Target, the molybdopterin synthase sulfur carrier subunit from Psychrobacter: MSITDATMDINILYFAGLADEAKCHEEKVTVRQSLSLTGLYEHLSQKHRFSRPQSQLRVAVNDYFVKWNEAIYDGDNVVFILPVAGG

Starting binder, a nanobody: QVQLQESGGGLVQAGGSLRLSCAASGSVFRIILVDWDRQAPGKQRELVATILETGRALYADSVKGRFTISRDNAKNTVYLQMNSLKPEDTAVYYCNARIYDEYLELNDYWGQGTQVTVSS

Predicted starting complex, target first:
């Protein structure tokens, strides 16, 4: 019998190179409620073998850019973006 | 080759509105992502808004509810509608884009900027 930890469902959107590496443009994942954005990306990076470290990315939650220490909640939409920086 | 050109900047009183345009010209096949950044004198460059190929828009918290980014794929143009402008919105606004050219090569391009000045 499995003990069910408190969990949340997160909707992930991928674009450009991350979508290519994930082989999908969106994904719903079920994770522990305490998982951070950093932990979420680490998990997805291991799953899909992403080539990009977190430091090269921006993250948005529910259409707003946030810091990587922002809390996430059940049903949140999370987008990882490799920005057009460095011009 | 691809070039980006911003337009629509200018002087406006606080509470006013401006619409910035970022037009992509040249060998543009498909615009994947466009950022609007801004930089005020003596301040760090700040990401303001992003529009994705799907039309999904992302915003900085500082412009929440006041700015709207949109795109017109037929014109290869992205717009930033800026409402309820404040003096702290004064900056040079830059568009930057990730674009597939006619040879399906994906590259990044940077505009030269357009000045927005909001007077009290």
């Amino acid at each position: 019998m499995s003990i069910t930890d408190a969990t949340m469902d997160i909707n992930i959107l991928y674009f450009a190179g991350l979508a290519d590496e994930a082989k999908c443009h969106e994904e719903k994942v079920t994770v522990r409620q305490s998982l951070s954005l950093t932990g979420l990306y680490e998990h997805l990076s291991q799953k899909h073998r992403f080539s990009r470290p977190q430091s090269q990315l921006r993250v948005a939650v529910n259409d707003y850019f946030v810091k990587w220490n922002e809390a996430i909640y059940d049903g949140d939409n999370v987008v990882f973006i490799l920005p057009v920086a460095g011009g | 080759q691809v070039q980006l050109q911003e337009s629509g900047g200018g002087l406006v009183q606080a509470g006013g509105s401006l619409r910035l345009s970022c037009a992509a010209s040249g060998s543009v096949f498909r615009i994947i992502l466009v950022d609007w950044d801004r930089q005020a004198p003596g301040k760090q460059r700040e990401l303001v808004a992003t529009i994705l190929e799907t039309g999904r828009a992302l915003y900085a918290d500082s412009v929440k509810g006041r700015f709207t980014i949109s795109r017109d794929n037929a014109k290869n143009t992205v717009y930033l509608q800026m409402n309820s402008l404040k003096p702290e919105d004064t900056a040079v606004y830059y568009c930057n884009a990730r674009i597939y050219d006619e040879y399906l090569e994906l590259n990044d391009y940077w505009g030269q900027g357009t000045q927005v000045t909001v007077s009290s």

The site combined the target's strand residues Leu13, Arg58, Ala60 and Ile81 with loops carrying Phe15, Asp63 to Phe65, and the C-terminal tail around Val84. The binder's CDR2 covered the area around target Phe65 and Ile81, while CDR1 and CDR3 met the tail.

Numbering is sequential along each chain, not an antibody scheme. All structures and outcomes here were computed, not measured. Each variant was made from the baseline, meaning the best design up to that point, and compared with it.

## Variant 1: positions 33 and 54

Leu33 to Tyr in CDR1 came with Thr54 to Val in CDR2. Leu33 had grazed target Ile81, Leu82 and Val84, and Thr54 target Phe15. The pair was predicted to lower binding sharply and was dropped. No reliable complex emerged, perhaps because tyrosine crowded the tail.

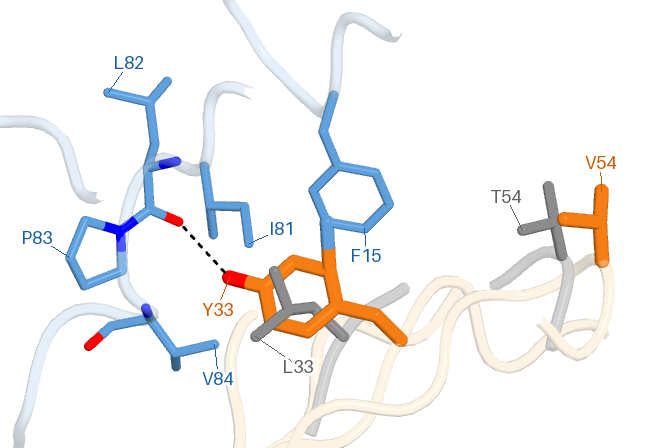
Leu33 to Tyr and Thr54 to Val near target Phe15, Ile81 and Val84, with old side chains gray, new ones orange and target residues blue. These views use one predicted model apiece and draw its polar contacts as dashes; the text counts only contacts that most of the models share.

## Variant 2: positions 35 and 96

Asp35 to Ile (CDR1) and Asn96 to Val (CDR3) changed two partners of target Val84: Asp35 had hydrogen-bonded to its backbone, and Asn96 had packed against it. The modelled interface was plausibly far less stable, so the baseline stayed. The binder's placement became uncertain, possibly because isoleucine could not supply that hydrogen bond.

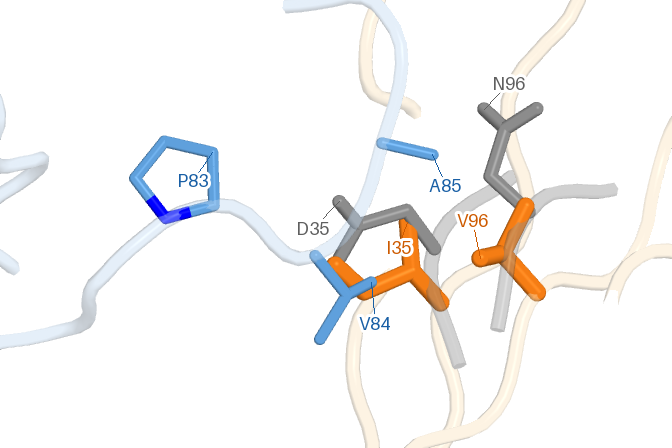
Asp35 to Ile and Asn96 to Val beside target Pro83, Val84 and Ala85.

## Variant 3: positions 50 and 52

Thr50 to Ile and Leu52 to Arg altered CDR2, where Thr50 had touched target Phe65, and Leu52 target Phe15 and Ile81. The prediction was a probable large impairment, and neither was kept. No dependable binding mode was found. A charge among those hydrophobic side chains may have been costly.

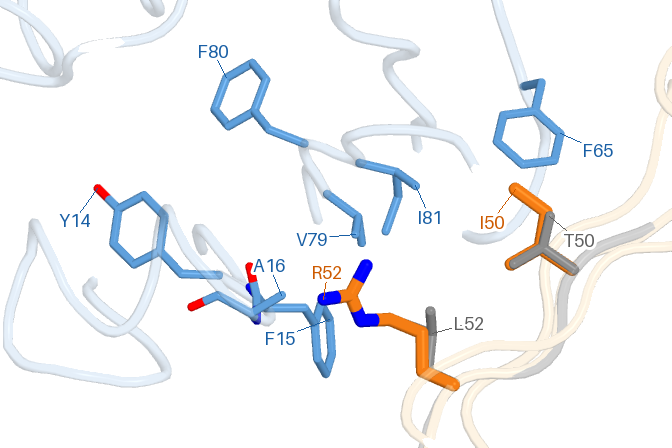
Thr50 to Ile and Leu52 to Arg, overlaid on the baseline pose, near target Phe15, Phe65 and Ile81.

## Variant 4: positions 59 and 98

Tyr59 to Leu (CDR2) accompanied Arg98 to Trp (CDR3). Tyr59 had paired backbones with target Asp63 and Phe65 and rested on Tyr64. Arg98 had hydrogen-bonded to the backbone of target Leu82 and Pro83 and touched Val84. Introducing both was expected to lower binding, so the baseline stood.

Leu59 kept the tyrosine's contacts. Trp98 packed against target Pro83 and Val84 without the hydrogen bonds, a likely cost, and binder Asn96 and Trp110 lost touch with target Val84 and Gly86, respectively.

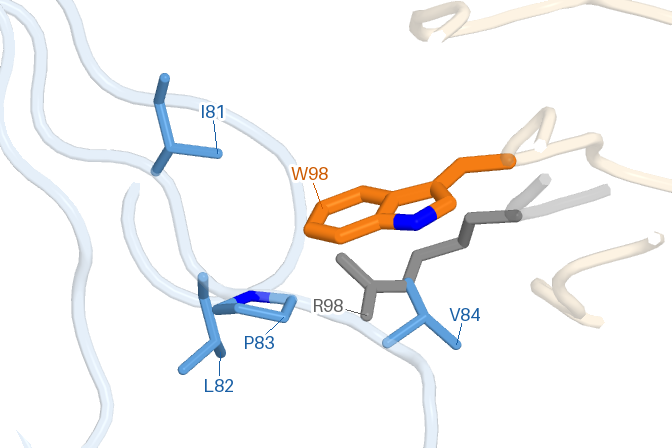
Arg98 to Trp beside target Leu82, Pro83 and Val84.

## Variant 5: positions 50 and 53

Thr50 to Ser and Glu53 to Asp trimmed two CDR2 side chains. Thr50 had leaned on target Phe65, while Glu53 had no lasting contact. The computed interface was plausibly more stable, and this became the baseline.

Ser50 still met target Phe65, Asp53 brushed target Phe15, and Asp35 gained packing against target Val84. The smaller residues may have let the binder settle closer.

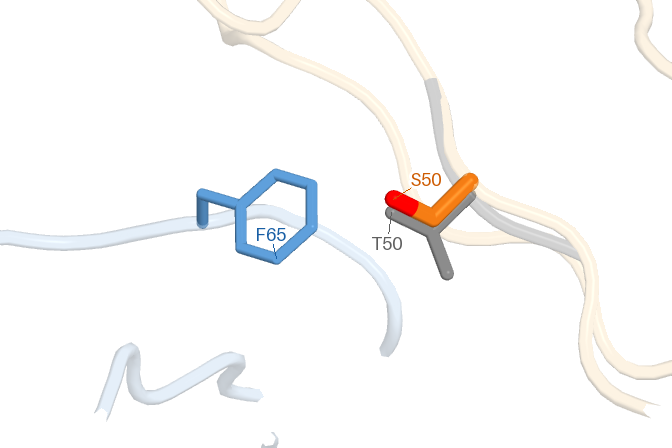
Thr50 to Ser beside target Phe65.

## Variant 6: positions 53 and 57

Asp53 to Trp and Ala57 to Arg enlarged CDR2 residues that had only skimmed target Phe15 and Asp63, respectively. Modelling indicated a probable severe impairment, and both were discarded. There was no trustworthy pose to inspect, though the added bulk may have disturbed the loop's fit.

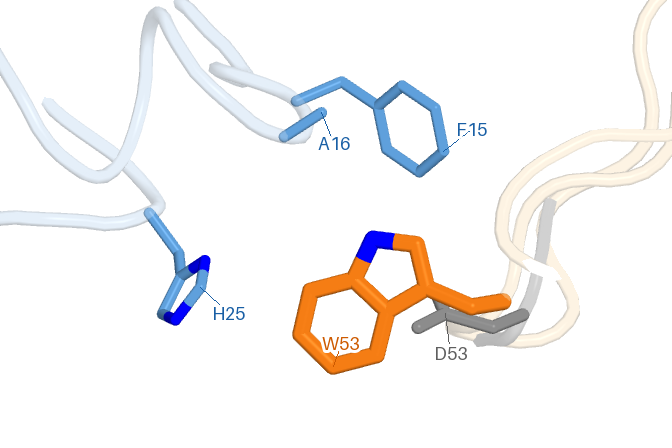
Asp53 to Trp near target Phe15, Ala16 and His25.

## Variant 7: positions 58 and 59

Leu58 to Val came with Tyr59 to His. In CDR2, Leu58 had contacted target Ala60, Asp63, Phe65 and Ile81, next to Tyr59's backbone pairing. The replacements were predicted to lower binding greatly and were not kept.

His59 preserved the pairing. Val58 gained target Tyr64 but lost Ile81, which binder Leu52 also stopped touching. Valine was perhaps too short to span the patch.

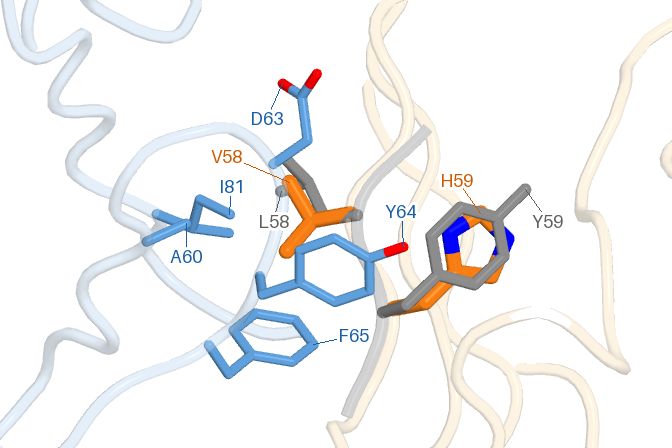
Leu58 to Val and Tyr59 to His against target Ala60, Asp63, Tyr64, Phe65 and Ile81.

## Variant 8: positions 35 and 59

Asp35 to Leu and Tyr59 to Ile changed the residues hydrogen-bonded to target Val84 and to the target's Asp63 loop, respectively. The predicted interface was plausibly much less stable, leaving the baseline in place. The binder could not be placed reliably. As in variant 2, losing the polar group at 35 was a reasonable suspect.

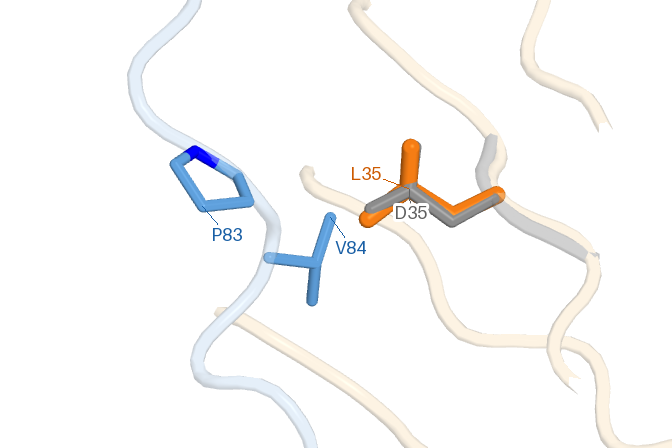
Asp35 to Leu, overlaid on the baseline pose, beside target Pro83 and Val84.

## Variant 9: positions 50 and 107

Ser50 to Thr restored the original residue against target Phe65, while Asn107 to Gly changed a CDR3 residue without a steady contact. The computed result was a probable impairment, so neither was adopted.

Thr50 still touched target Phe65, but binder Leu33 and Asp35 lost their packing against target Val84. Together with variant 5, this suggested a preference for serine, although neither variant isolated it.

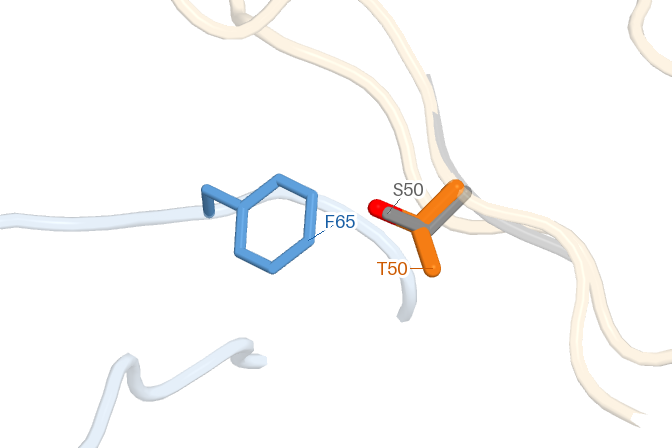
Ser50 to Thr beside target Phe65.

## Variant 10: positions 32 and 57

Ile32 to Glu (CDR1) was paired with Ala57 to Gly. Ile32 had packed against target Phe15, and Ala57 had grazed target Asp63. Introducing them was predicted to raise binding, and both entered the baseline.

Glu32 lightly touched target Ala16, Gly57 still grazed target Asp63, and Leu52 lost target Ile81. These contacts did not explain the gain.

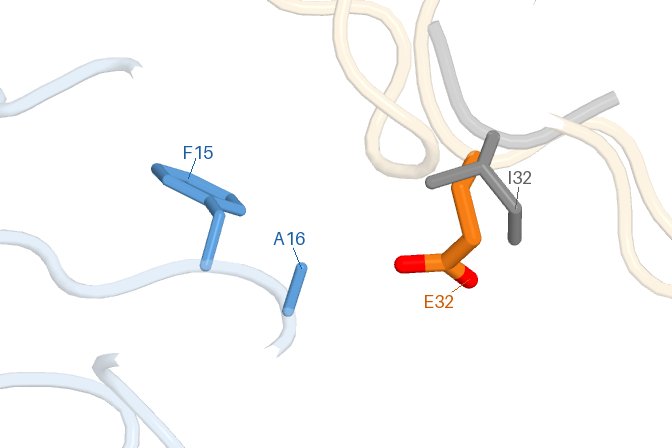
Ile32 to Glu near target Phe15 and Ala16.

## Variant 11: positions 32 and 53

Glu32 to Phe and Asp53 to Tyr put rings where acids had brushed target Ala16 and Phe15, respectively. The modelled interface was plausibly far less stable, so the acids stayed. No convincing complex formed. This edge of the site may have suited polar side chains better than bulky rings.

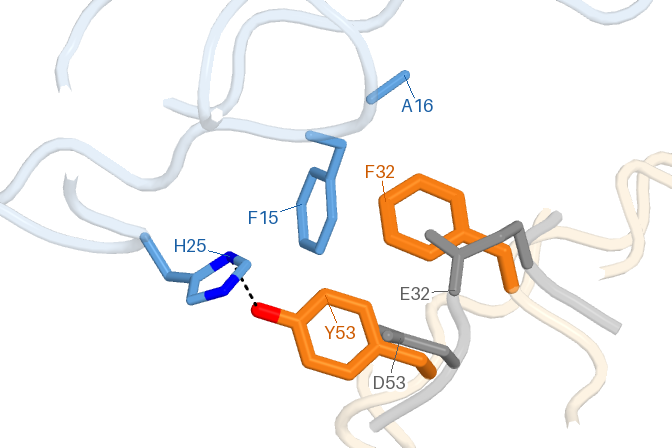
Glu32 to Phe and Asp53 to Tyr near target Phe15, Ala16 and His25.

## Variant 12: position 33

Leu33 to Met alone changed a residue resting on target Val84. The prediction was a probable wash, and leucine stayed. Met33 reached target Ile81 as well as Val84, while binder Arg98 lost packing against target Leu82. The flexible methionine apparently traded one contact for another.

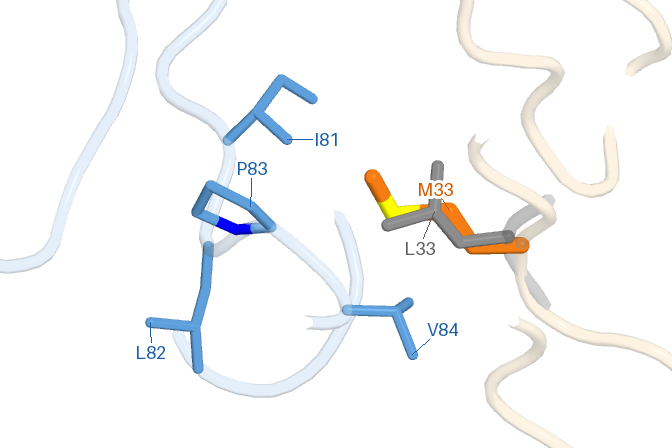
Leu33 to Met beside target Ile81, Leu82 and Val84.

## Variant 13: positions 53 and 108

Asp53 to Phe came with Asp108 to Tyr (CDR3). Asp53 had skimmed target Phe15, and Asp108 had packed against target Val84. The pair was expected to lower binding steeply and was dropped.

Phe53 packed against target Phe15 and His25, and Tyr108 against target Val84 and Ala85. However, binder Arg98 lost its hydrogen bonds to target Leu82 and Pro83 and its packing against Leu82. The new packing probably could not repay that loss.

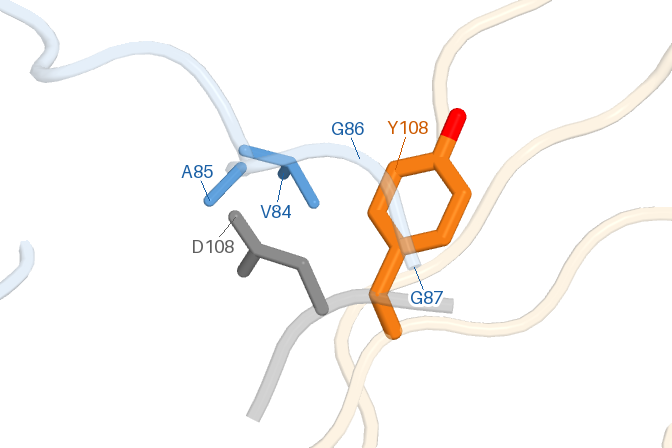
Asp108 to Tyr beside the target's tail, Val84 to Gly87.

## Variant 14: positions 35 and 59

Asp35 to Ile and Tyr59 to Thr replaced the side chains holding target Val84 and Tyr64, respectively. The computed interface was plausibly much less stable, and the baseline held. No pose was dependable. The hydrogen-bonding group at 35 was again missing, and threonine may have covered target Tyr64 poorly.

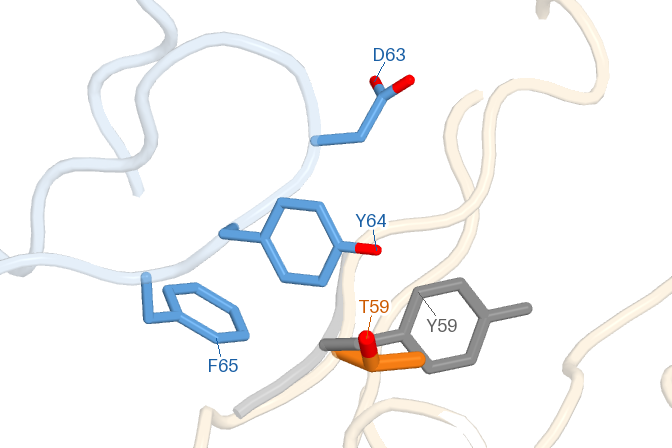
Tyr59 to Thr beside target Asp63, Tyr64 and Phe65.

## Variant 15: positions 33 and 52

Leu33 to Ile and Leu52 to His changed leucines lying against target Val84 and Phe15, respectively. Modelling gave a probable impairment, so both leucines remained.

Ile33 only grazed target Ile81 and Val84, while His52 packed against target Phe15 and Ile81. Looser packing at the tail, or a polar ring on a hydrophobic patch, could have been responsible.

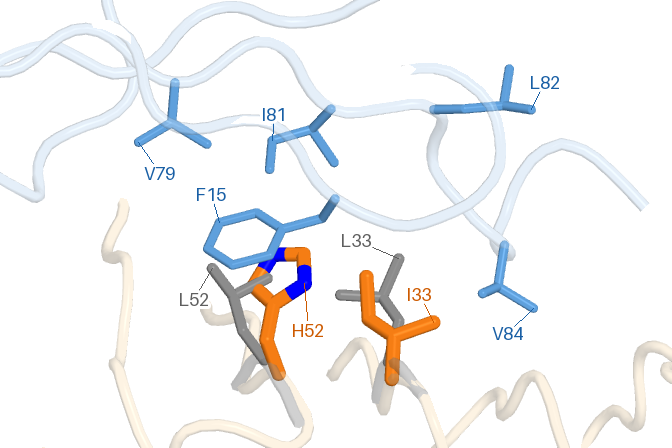
Leu33 to Ile and Leu52 to His near target Phe15, Ile81 and Val84.

## Variant 16: positions 58 and 59

Leu58 to Val and Tyr59 to Asp altered the stretch lying across target Ala60, Ile81 and Asp63 to Phe65. Introducing both was predicted to lower binding drastically, and neither was retained. The binder found no reliable position. Beyond valine's shorter reach, Asp59 may have been repelled by target Asp63.

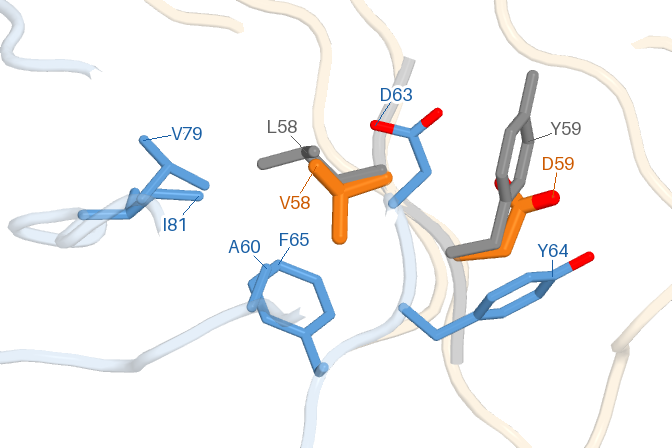
Leu58 to Val and Tyr59 to Asp near target Asp63, Tyr64, Phe65 and Ile81.

## Variant 17: positions 102 and 108

Glu102 to Arg and Asp108 to Ala both lay in CDR3. Glu102 had no persistent contact, while Asp108 had rested on target Val84. The predicted interface was plausibly more stable, making this the baseline.

Arg102 made no steady contact either, and Ala108 only brushed target Val84. Binder Trp110 lost a hydrogen bond to the target's Ala85 backbone and packing against Gly86 and Gly87. The contacts left the gain unexplained, though a less negative CDR3 might have helped.

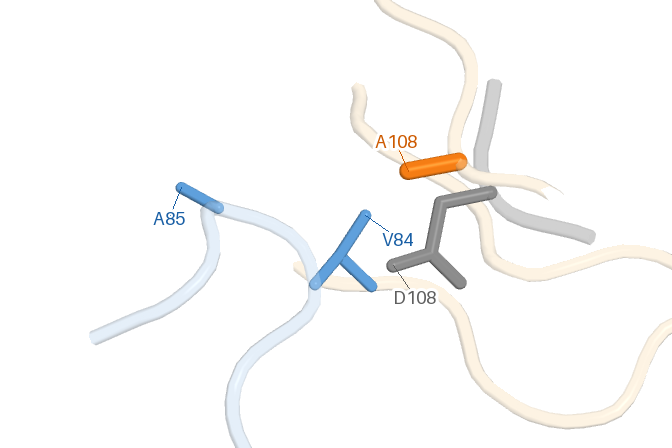
Asp108 to Ala beside target Val84 and Ala85.

## Variant 18: position 30

Arg30 to Phe changed a CDR1 residue with no lasting target contact. The computed outcome was a probable improvement, and it was carried forward.

Phe30 also stayed off the target, yet Asp35 gained a salt bridge to target Arg58, and Asp53 packed against target Phe15. This lone replacement earned the credit, presumably acting indirectly through the shape of CDR1.

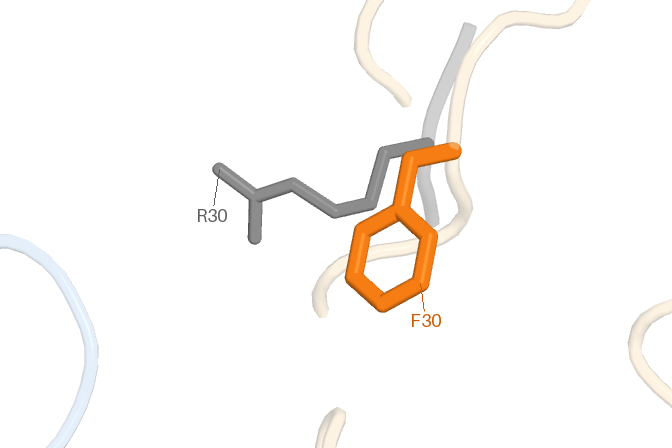
Arg30 to Phe, with no target residue close enough to be drawn.

## Variant 19: positions 58 and 97

Leu58 to Pro came with Ala97 to Pro (CDR3). Leu58 had spanned target Ala60, Asp63, Phe65 and Ile81, and Ala97 had grazed target Val84. The prolines were predicted to lower binding severely and were rejected. No credible complex remained, possibly because they distorted the backbone next to binder Tyr59 and Arg98.

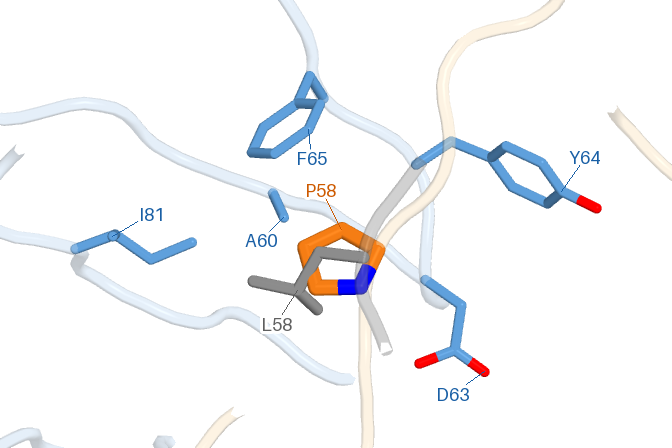
Leu58 to Pro near target Ala60, Asp63, Phe65 and Ile81.

## The resulting design and what the target favored

The best design overall was variant 18: QVQLQESGGGLVQAGGSLRLSCAASGSVFFIELVDWDRQAPGKQRELVASILDTGRGLYADSVKGRFTISRDNAKNTVYLQMNSLKPEDTAVYYCNARIYDRYLELNAYWGQGTQVTVSS

It carried Arg30 to Phe, Ile32 to Glu, Thr50 to Ser, Glu53 to Asp, Ala57 to Gly, Glu102 to Arg and Asp108 to Ala. Its interface was modelled with confidence and predicted to be far better than the starting one.

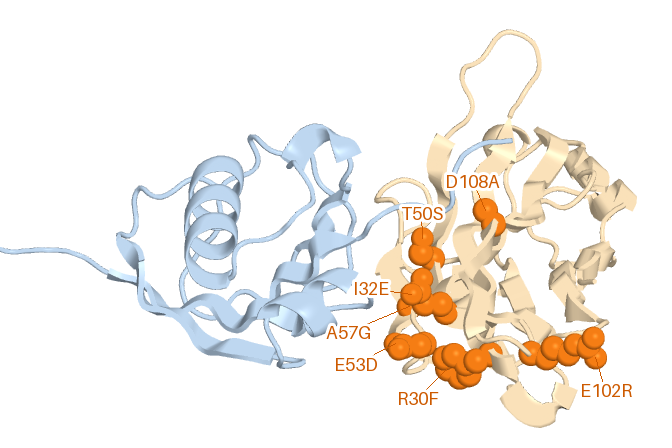
The whole final complex, with the target pale blue, the binder pale orange and side chains that differ from the start as orange spheres.

The predictions favored holding the target's tail through its backbone with polar side chains. Binder Asp35 bonded to target Val84 while also pairing with target Arg58, and binder Arg98 bonded to target Leu82 and Pro83. Binder Leu33 and Asn96 added packing there, with methionine tolerated at 33.

In CDR2, they favored Leu58 reaching across to target Ile81, Tyr59 pairing backbones with the target's Asp63 loop while covering Tyr64, and a small Ser50 against target Phe65. Around target Phe15, the preferred arrangement was a hydrophobic Leu52 flanked by the binder's acidic Glu32 and Asp53. Binder Leu47, Arg56, Lys64 and Trp110 also made contacts, including Arg56's salt bridge to target Asp63, but were never varied.

The predictions went against variants with hydrophobic residues at binder position 35, aromatics at 33, 53, 98 or 108, polar residues at 52, valine or proline at 58, or any tested replacement of Tyr59. All of those came in pairs, so individual blame remained an inference. Overall, the modelling favored preserving hydrogen bonds to the target's backbone and snug leucine packing over adding bulk.